The antibody Fv described here covers a mostly helical patch on a DUF2513 domain-containing protein from Cyanobacteriota. The patch includes a short loop and is rich in acidic side chains, with a lysine, a histidine and several hydrophobic residues among them. Every structure and every statement about binding below comes from computation, with no experimental data behind it.

Target sequence: MQLNRNIVQQVLEIAAEQGEAGFEEKDIAHLFGDEYDLVFHLDYLHEKGFITGEFTPGAYAAFAILPEPIHFIRGKITAEGQQYLQGLQQSSEVAMES

Starting design: VH: EVQLVQSGAEVKKPGSSVKVSCKASGGNLRGSIFSWVRQAPGQGLEWMGVIIPITDYTNYAQKFQGRVTITADESTSTAYMELSSLRSEDTAVYYCARGRLSDYGMHYWGQGTLVTVSS VL: NFMLTQPHSVSESPGKTVTISCTRSSGSSGRLYVQWYQQRPGSAPTTVIYENDKRPSGVPDRFSGSIDSSSNSASLTISGLKTEDEADYYCQSIDLFKLIFVFGGGTKLTVL

In silico complex, binder last:
């Protein structure tokens, strides 16, 4: 899986619009091809401190060999995330002007 | 108080295009999801497509891929649906519907726009 | 894409309870998010249930929604039926990872 900078910007735009109400998987799922790609991006944003995040760990079923994947539950944009978003938006504006 | 006001009824010939507008009261489209839904005479509701104005994300029902374009103009608080290559079976009432990202319920509906396609 | 199947029609007497089913086609995955809409003749639809079991402000509590994940289905239940409940009812769901909305075929409720 590879980080997509356009998707990162769109997630942060949605997160900023939701503000203190926060956002859930259902608010951003349409940006991703599957849940693994979603969790990859949200974990990146969380590790960078751009969002708060609640994730559930995977669980083993009694007779299943494969663990369940980690699920993103909810998050909120941080002040650092707002600043990063502004930087992404300014870079897009500069690229269009040049 | 949210209100959706759609453009007036249209009569079109086969092969032409129609563009229906949907103006939202209150001015701001951000945080909203807009869907277009049609209903042929005596038939059920049929989803056509969606736009999320924050990101300009769009997606369309497979049946309309290549024929439908949904746009939004934040400066005028107006969403648009354009359907091309019209056929007689496209005769229907076309609704815009507004929901929120957080619940995906279509909580506000326009009054509907009758589009009649006849030779 | 998935399909939603509803009965074509249901009928029941005033004061009784009716349940309208909505079944998502097999092979679909992901959580069910089901909305229910009421449409009276000549009118635009209105929302009676969203997110499976939530009622918008102004919708009577005799309207309730539920899902059954094991049968991949949702239900709209209307208790204490009134003649004004006579309408068409549509379920609607979503494929979250494509943001595709799907309507059921609709159910005509007759209150006799």
């Amino acid at each position: 899986m590879q980080l997509n900078r356009n998707i990162v910007q769109q997630v942060l735009e949605i997160a900023a619009e939701q503000g203190e109400a926060g956002f859930e998987e259902k608010d951003i799922a349409h940006l991703f091809g599957d849940e693994y790609d979603l969790v990859f991006h949200l974990d990146y944003l969380h590790e960078k401190g751009f969002i708060t995040g609640e994730f559930t760990p995977g669980a083993y079923a009694a007779f299943a060999i494969l663990p369940e994947p980690i699920h993103f539950i909810r998050g909120k944009i941080t002040a650092e995330g707002q600043q990063y978003l502004q930087g992404l938006q300014q870079s897009s504006e500069v690229a269009m002007e040049s | 108080e949210v209100q959706l006001v759609q453009s007036g009824a249209e009569v079109k010939k086969p092969g032409s295009s129609v563009k229906v507008s949907c103006k939202a009261s209150g001015g701001n489209l951000r945080g909203s999801i807009f869907s277009w839904v049609r209903q042929a005479p005596g038939q059920g509701l049929e989803w056509m497509g969606v736009i999320i104005p924050i990101t300009d994300y769009t997606n369309y029902a497979q049946k309309f891929q290549g024929r439908v374009t949904i746009t939004a103009d934040e400066s005028t608080s107006t969403a648009y649906m354009e359907l091309s290559s019209l056929r007689s079976e496209d005769t229907a009432v076309y609704y815009c519907a507004r929901g929120r990202l957080s619940d995906y319920g279509m909580h506000y509906w326009g009054q509907g726009t009758l589009v009649t396609v006849s030779s | 894409n998935f399909m939603l199947t509803q009965p074509h029609s249901v009928s029941e007497s005033p004061g009784k309870t009716v349940t309208i089913s909505c079944t998502r086609s097999s092979g679909s995955s992901g959580r069910l998010y089901v909305q229910w809409y009421q449409q009276r003749p000549g009118s635009a639809p209105t929302t009676v249930i969203y997110e499976n079991d939530k009622r918008p402000s102004g919708v009577p509590d005799r309207f309730s929604g539920s899902i059954d994940s094991s049968s991949n289905s949702a239900s709209l239940t209307i208790s204490g039926l009134k003649t004004e409940d006579e309408a068409d009812y549509y379920c609607q769901s979503i494929d979250l990872f494509k943001l595709i909305f799907v309507f059921g075929g609709g159910t005509k409720l007759t209150v006799l």

Residues are numbered sequentially along each chain, without an antibody numbering scheme, and the binder's are labelled heavy or light.

At the start, heavy I52, heavy Y57 and light L99 gather around target H30. Heavy I54 and T55 lie along the target helix from Q10 to E17, while light F97 rests against the stretch from target A29 to L38. Target K26 meets both chains, including a salt bridge to light E51. Each step modifies the current lead, the best design so far, and is compared with it.

## Step 1: heavy Y57T and L101I

Heavy Y57T shrinks a CDR-H2 tyrosine that lies against target H30. Alongside it, heavy L101I reshapes a CDR-H3 leucine that only grazes target I14, Q18 and D27. Predicted affinity rises, and both substitutions enter the current lead.

Heavy T57 still meets target H30, and heavy I101 makes only faint contact. Nearby, heavy I54 reaches target I14 and heavy T55 gains hydrogen bonds to target Q10 and H30, although light L96 loses its backbone hydrogen bond with that histidine. CDR-H2 may be settling closer, but this step alone cannot separate the two substitutions.

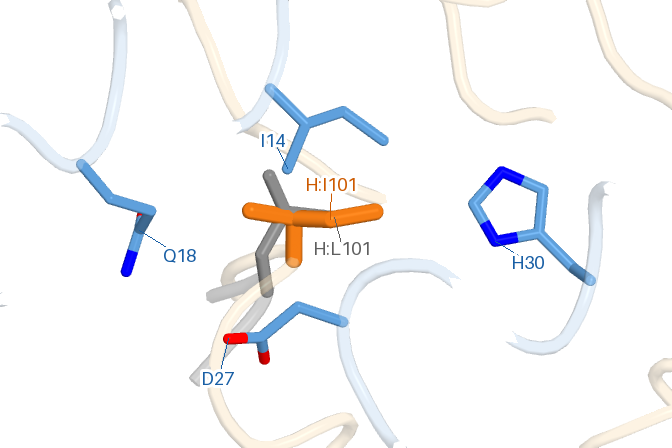
Heavy L101I near target I14, Q18, D27 and H30, with the old side chain in gray, the new one in orange and target residues in blue. Only one of the repeated predictions is pictured each time, with dashes for its possible hydrogen bonds; the discussion ignores those that don't recur across predictions.

## Step 2: heavy T55L

In CDR-H2, heavy T55 nestles against target Q10, I14 and L31, with a backbone hydrogen bond to Q10 and another hydrogen bond to H30. Leucine here is predicted to be very damaging and is not kept.

The variant cannot be placed reliably on the target. A longer side chain with no hydroxyl probably fits poorly in the space that threonine fills.

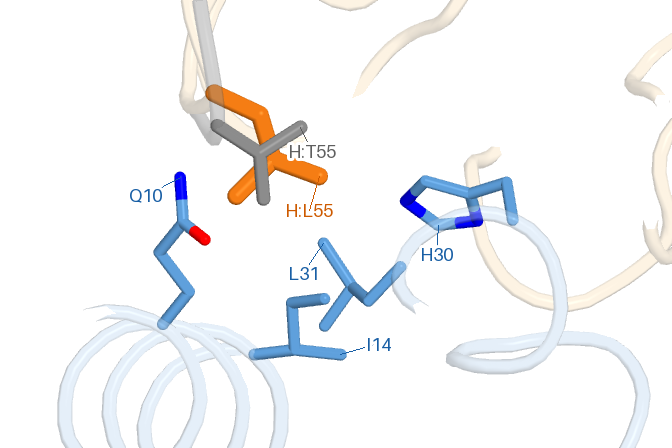
Heavy T55L with target Q10, I14, H30 and L31.

## Step 3: light G30R

Light G30R adds a long, positive side chain to CDR-L1, where glycine has no lasting contact with the target. Predicted affinity stays about level, so the current lead retains glycine.

The arginine forms salt bridges with target E25 and E35. The cost of stripping water from the charges and restraining a flexible side chain may cancel their attraction.

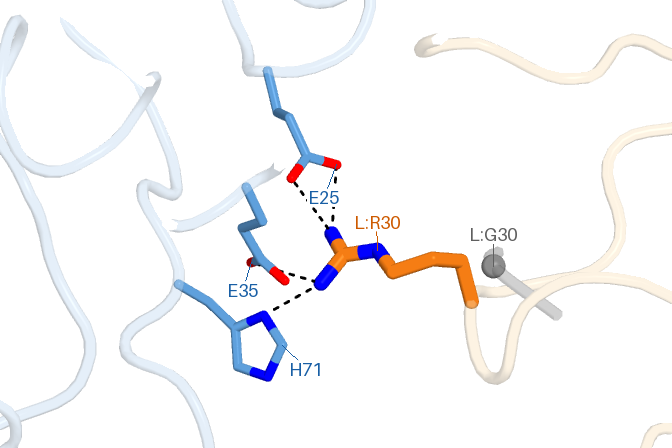
Light G30R with target E25, E35 and H71.

## Step 4: light F97I

The ring of light F97, in CDR-L3, touches target A29, F32, D34, E35 and L38. With isoleucine in its place, predicted affinity falls sharply, and phenylalanine stays.

No dependable model of the complex emerges. Isoleucine is hydrophobic too, but its smaller, branched shape probably cannot cover the same surface as a flat ring.

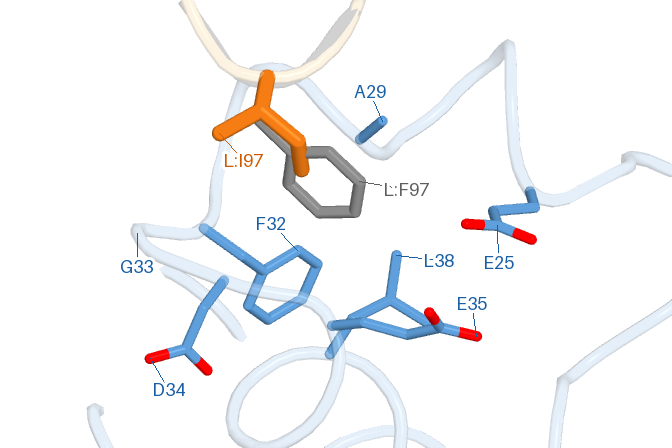
Light F97I among target residues including A29, F32, D34, E35 and L38.

## Step 5: light L96E

Light L96E puts a negative charge on the neighbouring CDR-L3 position, where leucine leans on target K26. The substitution is predicted to be severely damaging and is dropped.

How this variant would sit is uncertain. Although glutamate could in principle pair with lysine, target K26 is flanked by the acidic E25 and D27. Repulsion and the loss of nonpolar contact are both plausible causes.

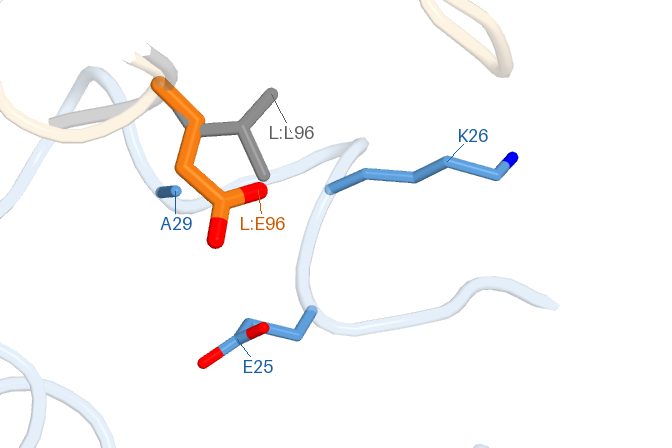
Light L96E laid onto the earlier design's pose, with target E25, K26 and A29.

## Step 6: heavy I101L

Heavy I101L restores the original leucine where isoleucine just brushes target Q18, D27 and H30. The reversal is predicted to be tolerated, with no clear gain, and the current lead keeps isoleucine.

The leucine now rests on target I14. Because this variant differs from the start only by heavy Y57T, that substitution is the likely source of the gain in step 1.

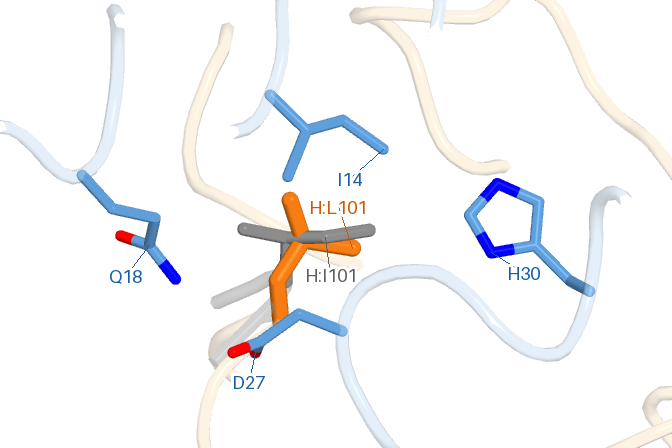
Heavy I101L with target I14, Q18, D27 and H30.

## Step 7: heavy T57L

Heavy T57L exchanges the small, polar residue beside target H30 for a larger, nonpolar one. Predicted affinity falls steeply, leaving the current lead as it is.

There is no trustworthy structure to inspect. Since threonine appears to outperform both tyrosine and leucine, this side of the histidine may suit a compact side chain.

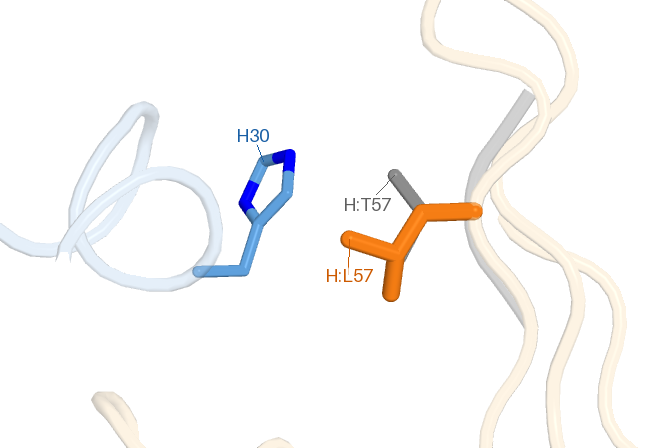
Heavy T57L beside target H30.

## Step 8: heavy I52P

Heavy I52, another CDR-H2 residue in contact with target H30, becomes proline. This is predicted to be highly damaging, so isoleucine remains.

The modelling finds no convincing bound arrangement. Proline restricts the backbone and removes an amide hydrogen, so it may distort the loop as well as weaken contact with the histidine.

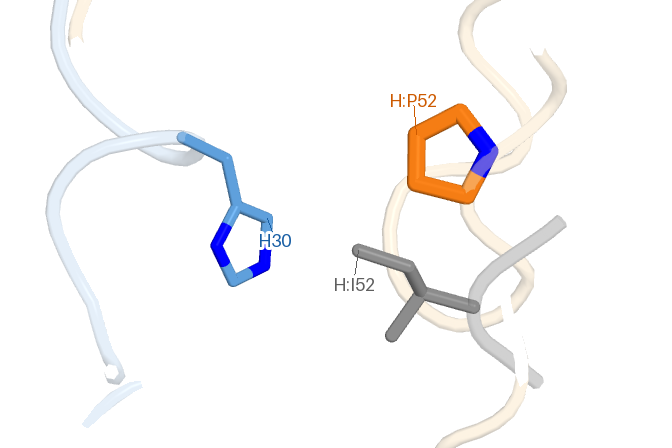
Heavy I52P beside target H30.

## Step 9: light L96F

Light L96F brings an aromatic ring to the position where leucine touches target K26. A large rise in predicted affinity makes this variant the current lead.

Light F96 keeps that contact and recovers the backbone-to-backbone hydrogen bond with target H30. Heavy I101 now presses on target D27 and light F97 on target E25, while the salt bridge from light E51 to target K26 is lost. The ring probably offers a broader face to the lysine's hydrocarbon stem and helps seat CDR-L3.

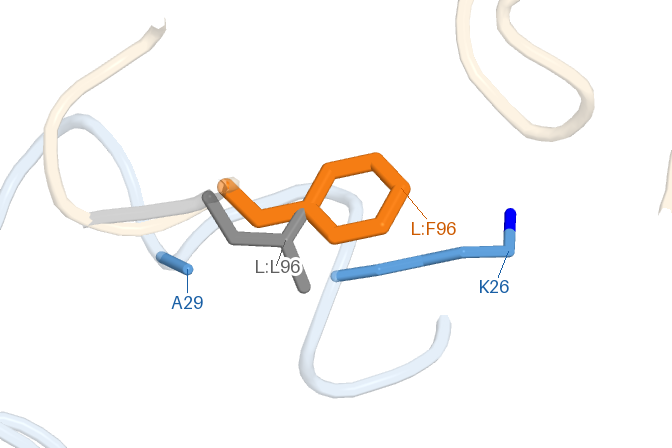
Light L96F with target K26 and A29.

## Step 10: heavy T55L

Heavy T55L is now made with light F96 present. The threonine still contacts target Q10, I14 and L31 and hydrogen-bonds to Q10 and H30. Predicted affinity again falls a long way, and the substitution is discarded.

As in step 2, the binding geometry is unresolved. The repeat suggests a local constraint in CDR-H2 that the improved light chain cannot offset.

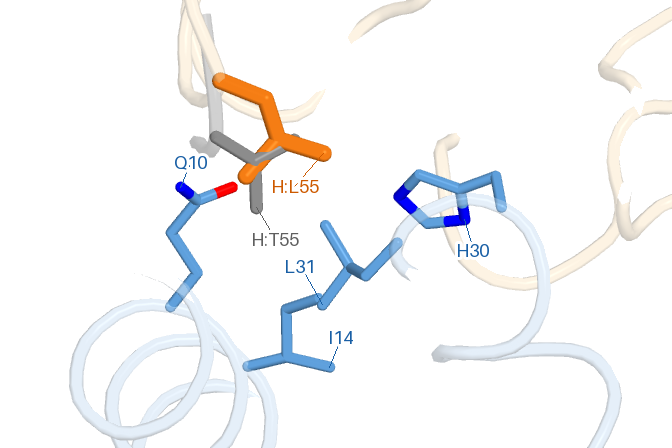
Heavy T55L with target Q10, I14, H30 and L31.

## Step 11: heavy S102H

Heavy S102H enlarges a CDR-H3 serine that has backbone hydrogen bonds to target K26 and D27. Little changes in predicted affinity, and serine is retained.

Histidine preserves those bonds, adds further hydrogen bonds to the same residues, and lies against target E24 and D27. The added contacts do not explain the flat result, though they may simply replace equally good interactions with water.

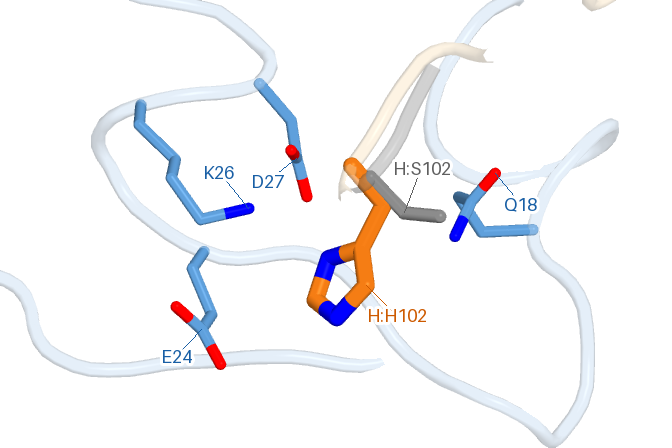
Heavy S102H with target Q18, E24, K26 and D27.

## Step 12: heavy Y104W

Heavy Y104, also in CDR-H3, hydrogen-bonds to the backbone of target K26. Replacing it with tryptophan is predicted to be advantageous, and heavy Y104W joins the current lead.

The indole lies against target K26 and D27 and hydrogen-bonds to D27. Elsewhere, new hydrogen bonds link heavy N28 to target E17 and heavy S102 to target Q18. Tryptophan plausibly suits this spot because it combines a wide surface for the lysine with a donor for the aspartate.

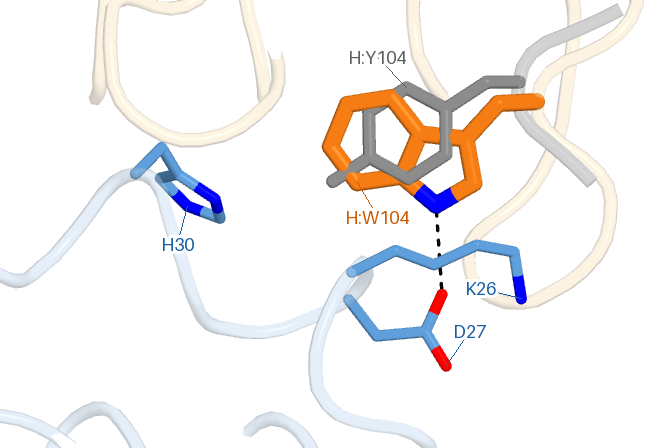
Heavy Y104W with target K26, D27 and H30.

## Step 13: light F96Q

Light F96Q introduces a polar amide where phenylalanine covers target K26 and shares a backbone hydrogen bond with target H30. Predicted affinity falls markedly, so the ring stays.

Glutamine keeps both interactions and also touches target A29. Light E51 and heavy W104 even gain polar contacts with target K26. However, heavy R100 loses a salt bridge to target E17, heavy I101 its contact with target D27, and heavy S102 its hydrogen bond to target Q18. Phenylalanine's advantage therefore seems to lie in its nonpolar bulk, and perhaps in how it positions the Fv, more than in the backbone bond.

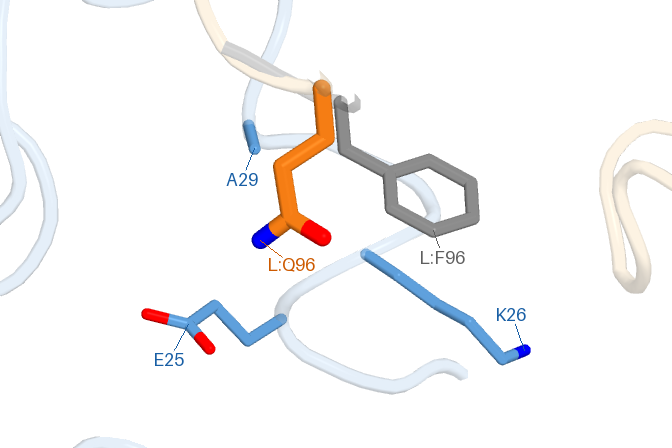
Light F96Q with target E25, K26 and A29.

## Step 14: heavy R100K

Heavy R100K preserves the positive charge of a CDR-H3 arginine that pairs with target E17. Lysine is predicted to be tolerated but no better, and it is not carried forward.

It makes no persistent target contact, and the hydrogen bonds from heavy N28 to target E17 and heavy S102 to target Q18 disappear. These polar links apparently contribute little, which also makes their loss an unlikely explanation for step 13.

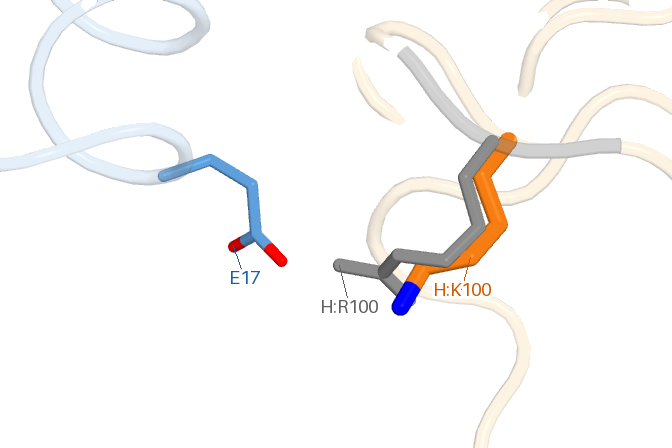
Heavy R100K beside target E17.

## Step 15: heavy I54M and I101V

Heavy I54M alters the CDR-H2 residue spanning target E13, I14 and E17, while heavy I101V trims the one touching target Q18 and D27. Together they leave predicted affinity essentially unchanged, and neither is adopted.

Methionine holds target I14 and E17 but gives up E13, and valine scarcely reaches its neighbours. Meanwhile, heavy T55 gains a hydrogen bond to target H30, and light R31 a salt bridge to target E24. Small gains and losses may balance, though the separate effects are unknown.

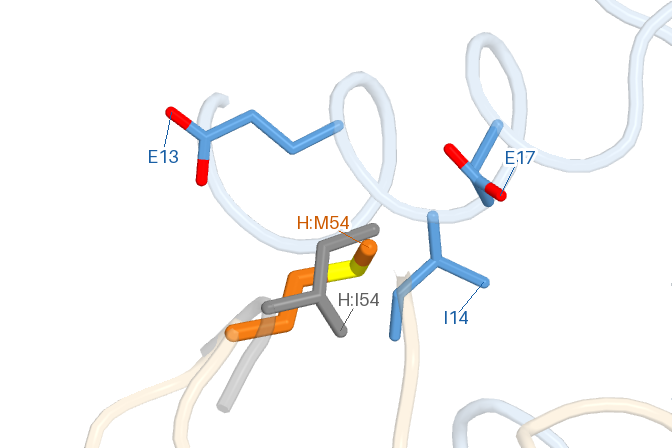
Heavy I54M with target E13, I14 and E17.

## Step 16: light F97K

Light F97K places a flexible, positive side chain where the ring meets target A29, F32, D34, E35 and L38. The change is predicted to be strongly damaging, and the current lead stands.

The variant has no well-defined position on the target. Taken with step 4, this suggests that the site depends on aromatic shape, which a charge complementary to the nearby acids cannot replace.

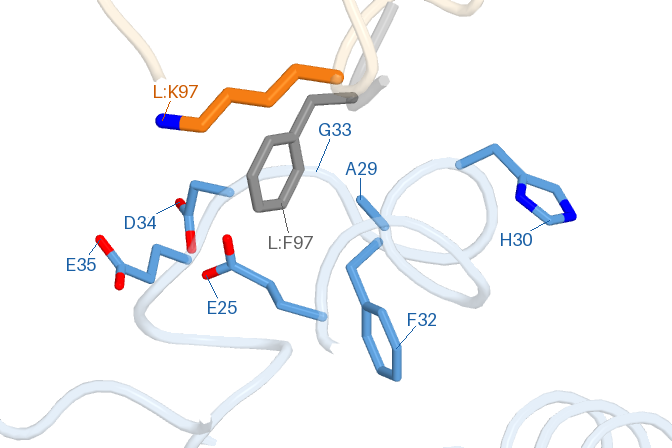
Light F97K laid onto the earlier design's pose, with target residues including A29, F32, D34 and E35.

## The resulting design

The best design overall comes from step 12 and carries heavy Y57T, L101I and Y104W together with light L96F. Its predicted affinity is far above that of the start, and its interface is modelled with confidence.

Final design: VH: EVQLVQSGAEVKKPGSSVKVSCKASGGNLRGSIFSWVRQAPGQGLEWMGVIIPITDTTNYAQKFQGRVTITADESTSTAYMELSSLRSEDTAVYYCARGRISDWGMHYWGQGTLVTVSS VL: NFMLTQPHSVSESPGKTVTISCTRSSGSSGRLYVQWYQQRPGSAPTTVIYENDKRPSGVPDRFSGSIDSSSNSASLTISGLKTEDEADYYCQSIDFFKLIFVFGGGTKLTVL

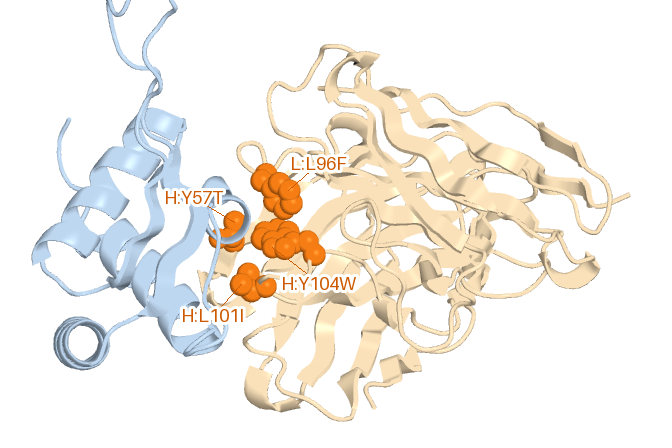
The whole final complex, with the target in pale blue, the binder in pale orange and side chains that differ from the start as orange spheres.

## What this target wants

Despite the acidic surface, the predictions favor aromatic packing over added charge. They prefer phenylalanine at light 97 for the patch from target A29 to L38, phenylalanine at light 96 against target K26, and tryptophan at heavy 104 across target K26 and D27.

Around target H30 and the helix bearing Q10 and I14, they favor a close-fitting CDR-H2, with isoleucine at heavy 52 and compact threonines at heavy 55 and 57. Light L99 also borders the histidine, although its importance is untested. There is more latitude at light 30 and heavy 54, 100, 101 and 102, where the alternatives tried leave predicted affinity about the same, even when they add salt bridges or hydrogen bonds.

The predictions argue against leucine at heavy 55 or 57, proline at heavy 52, acidic or polar replacements at light 96, and giving up the ring at light 97.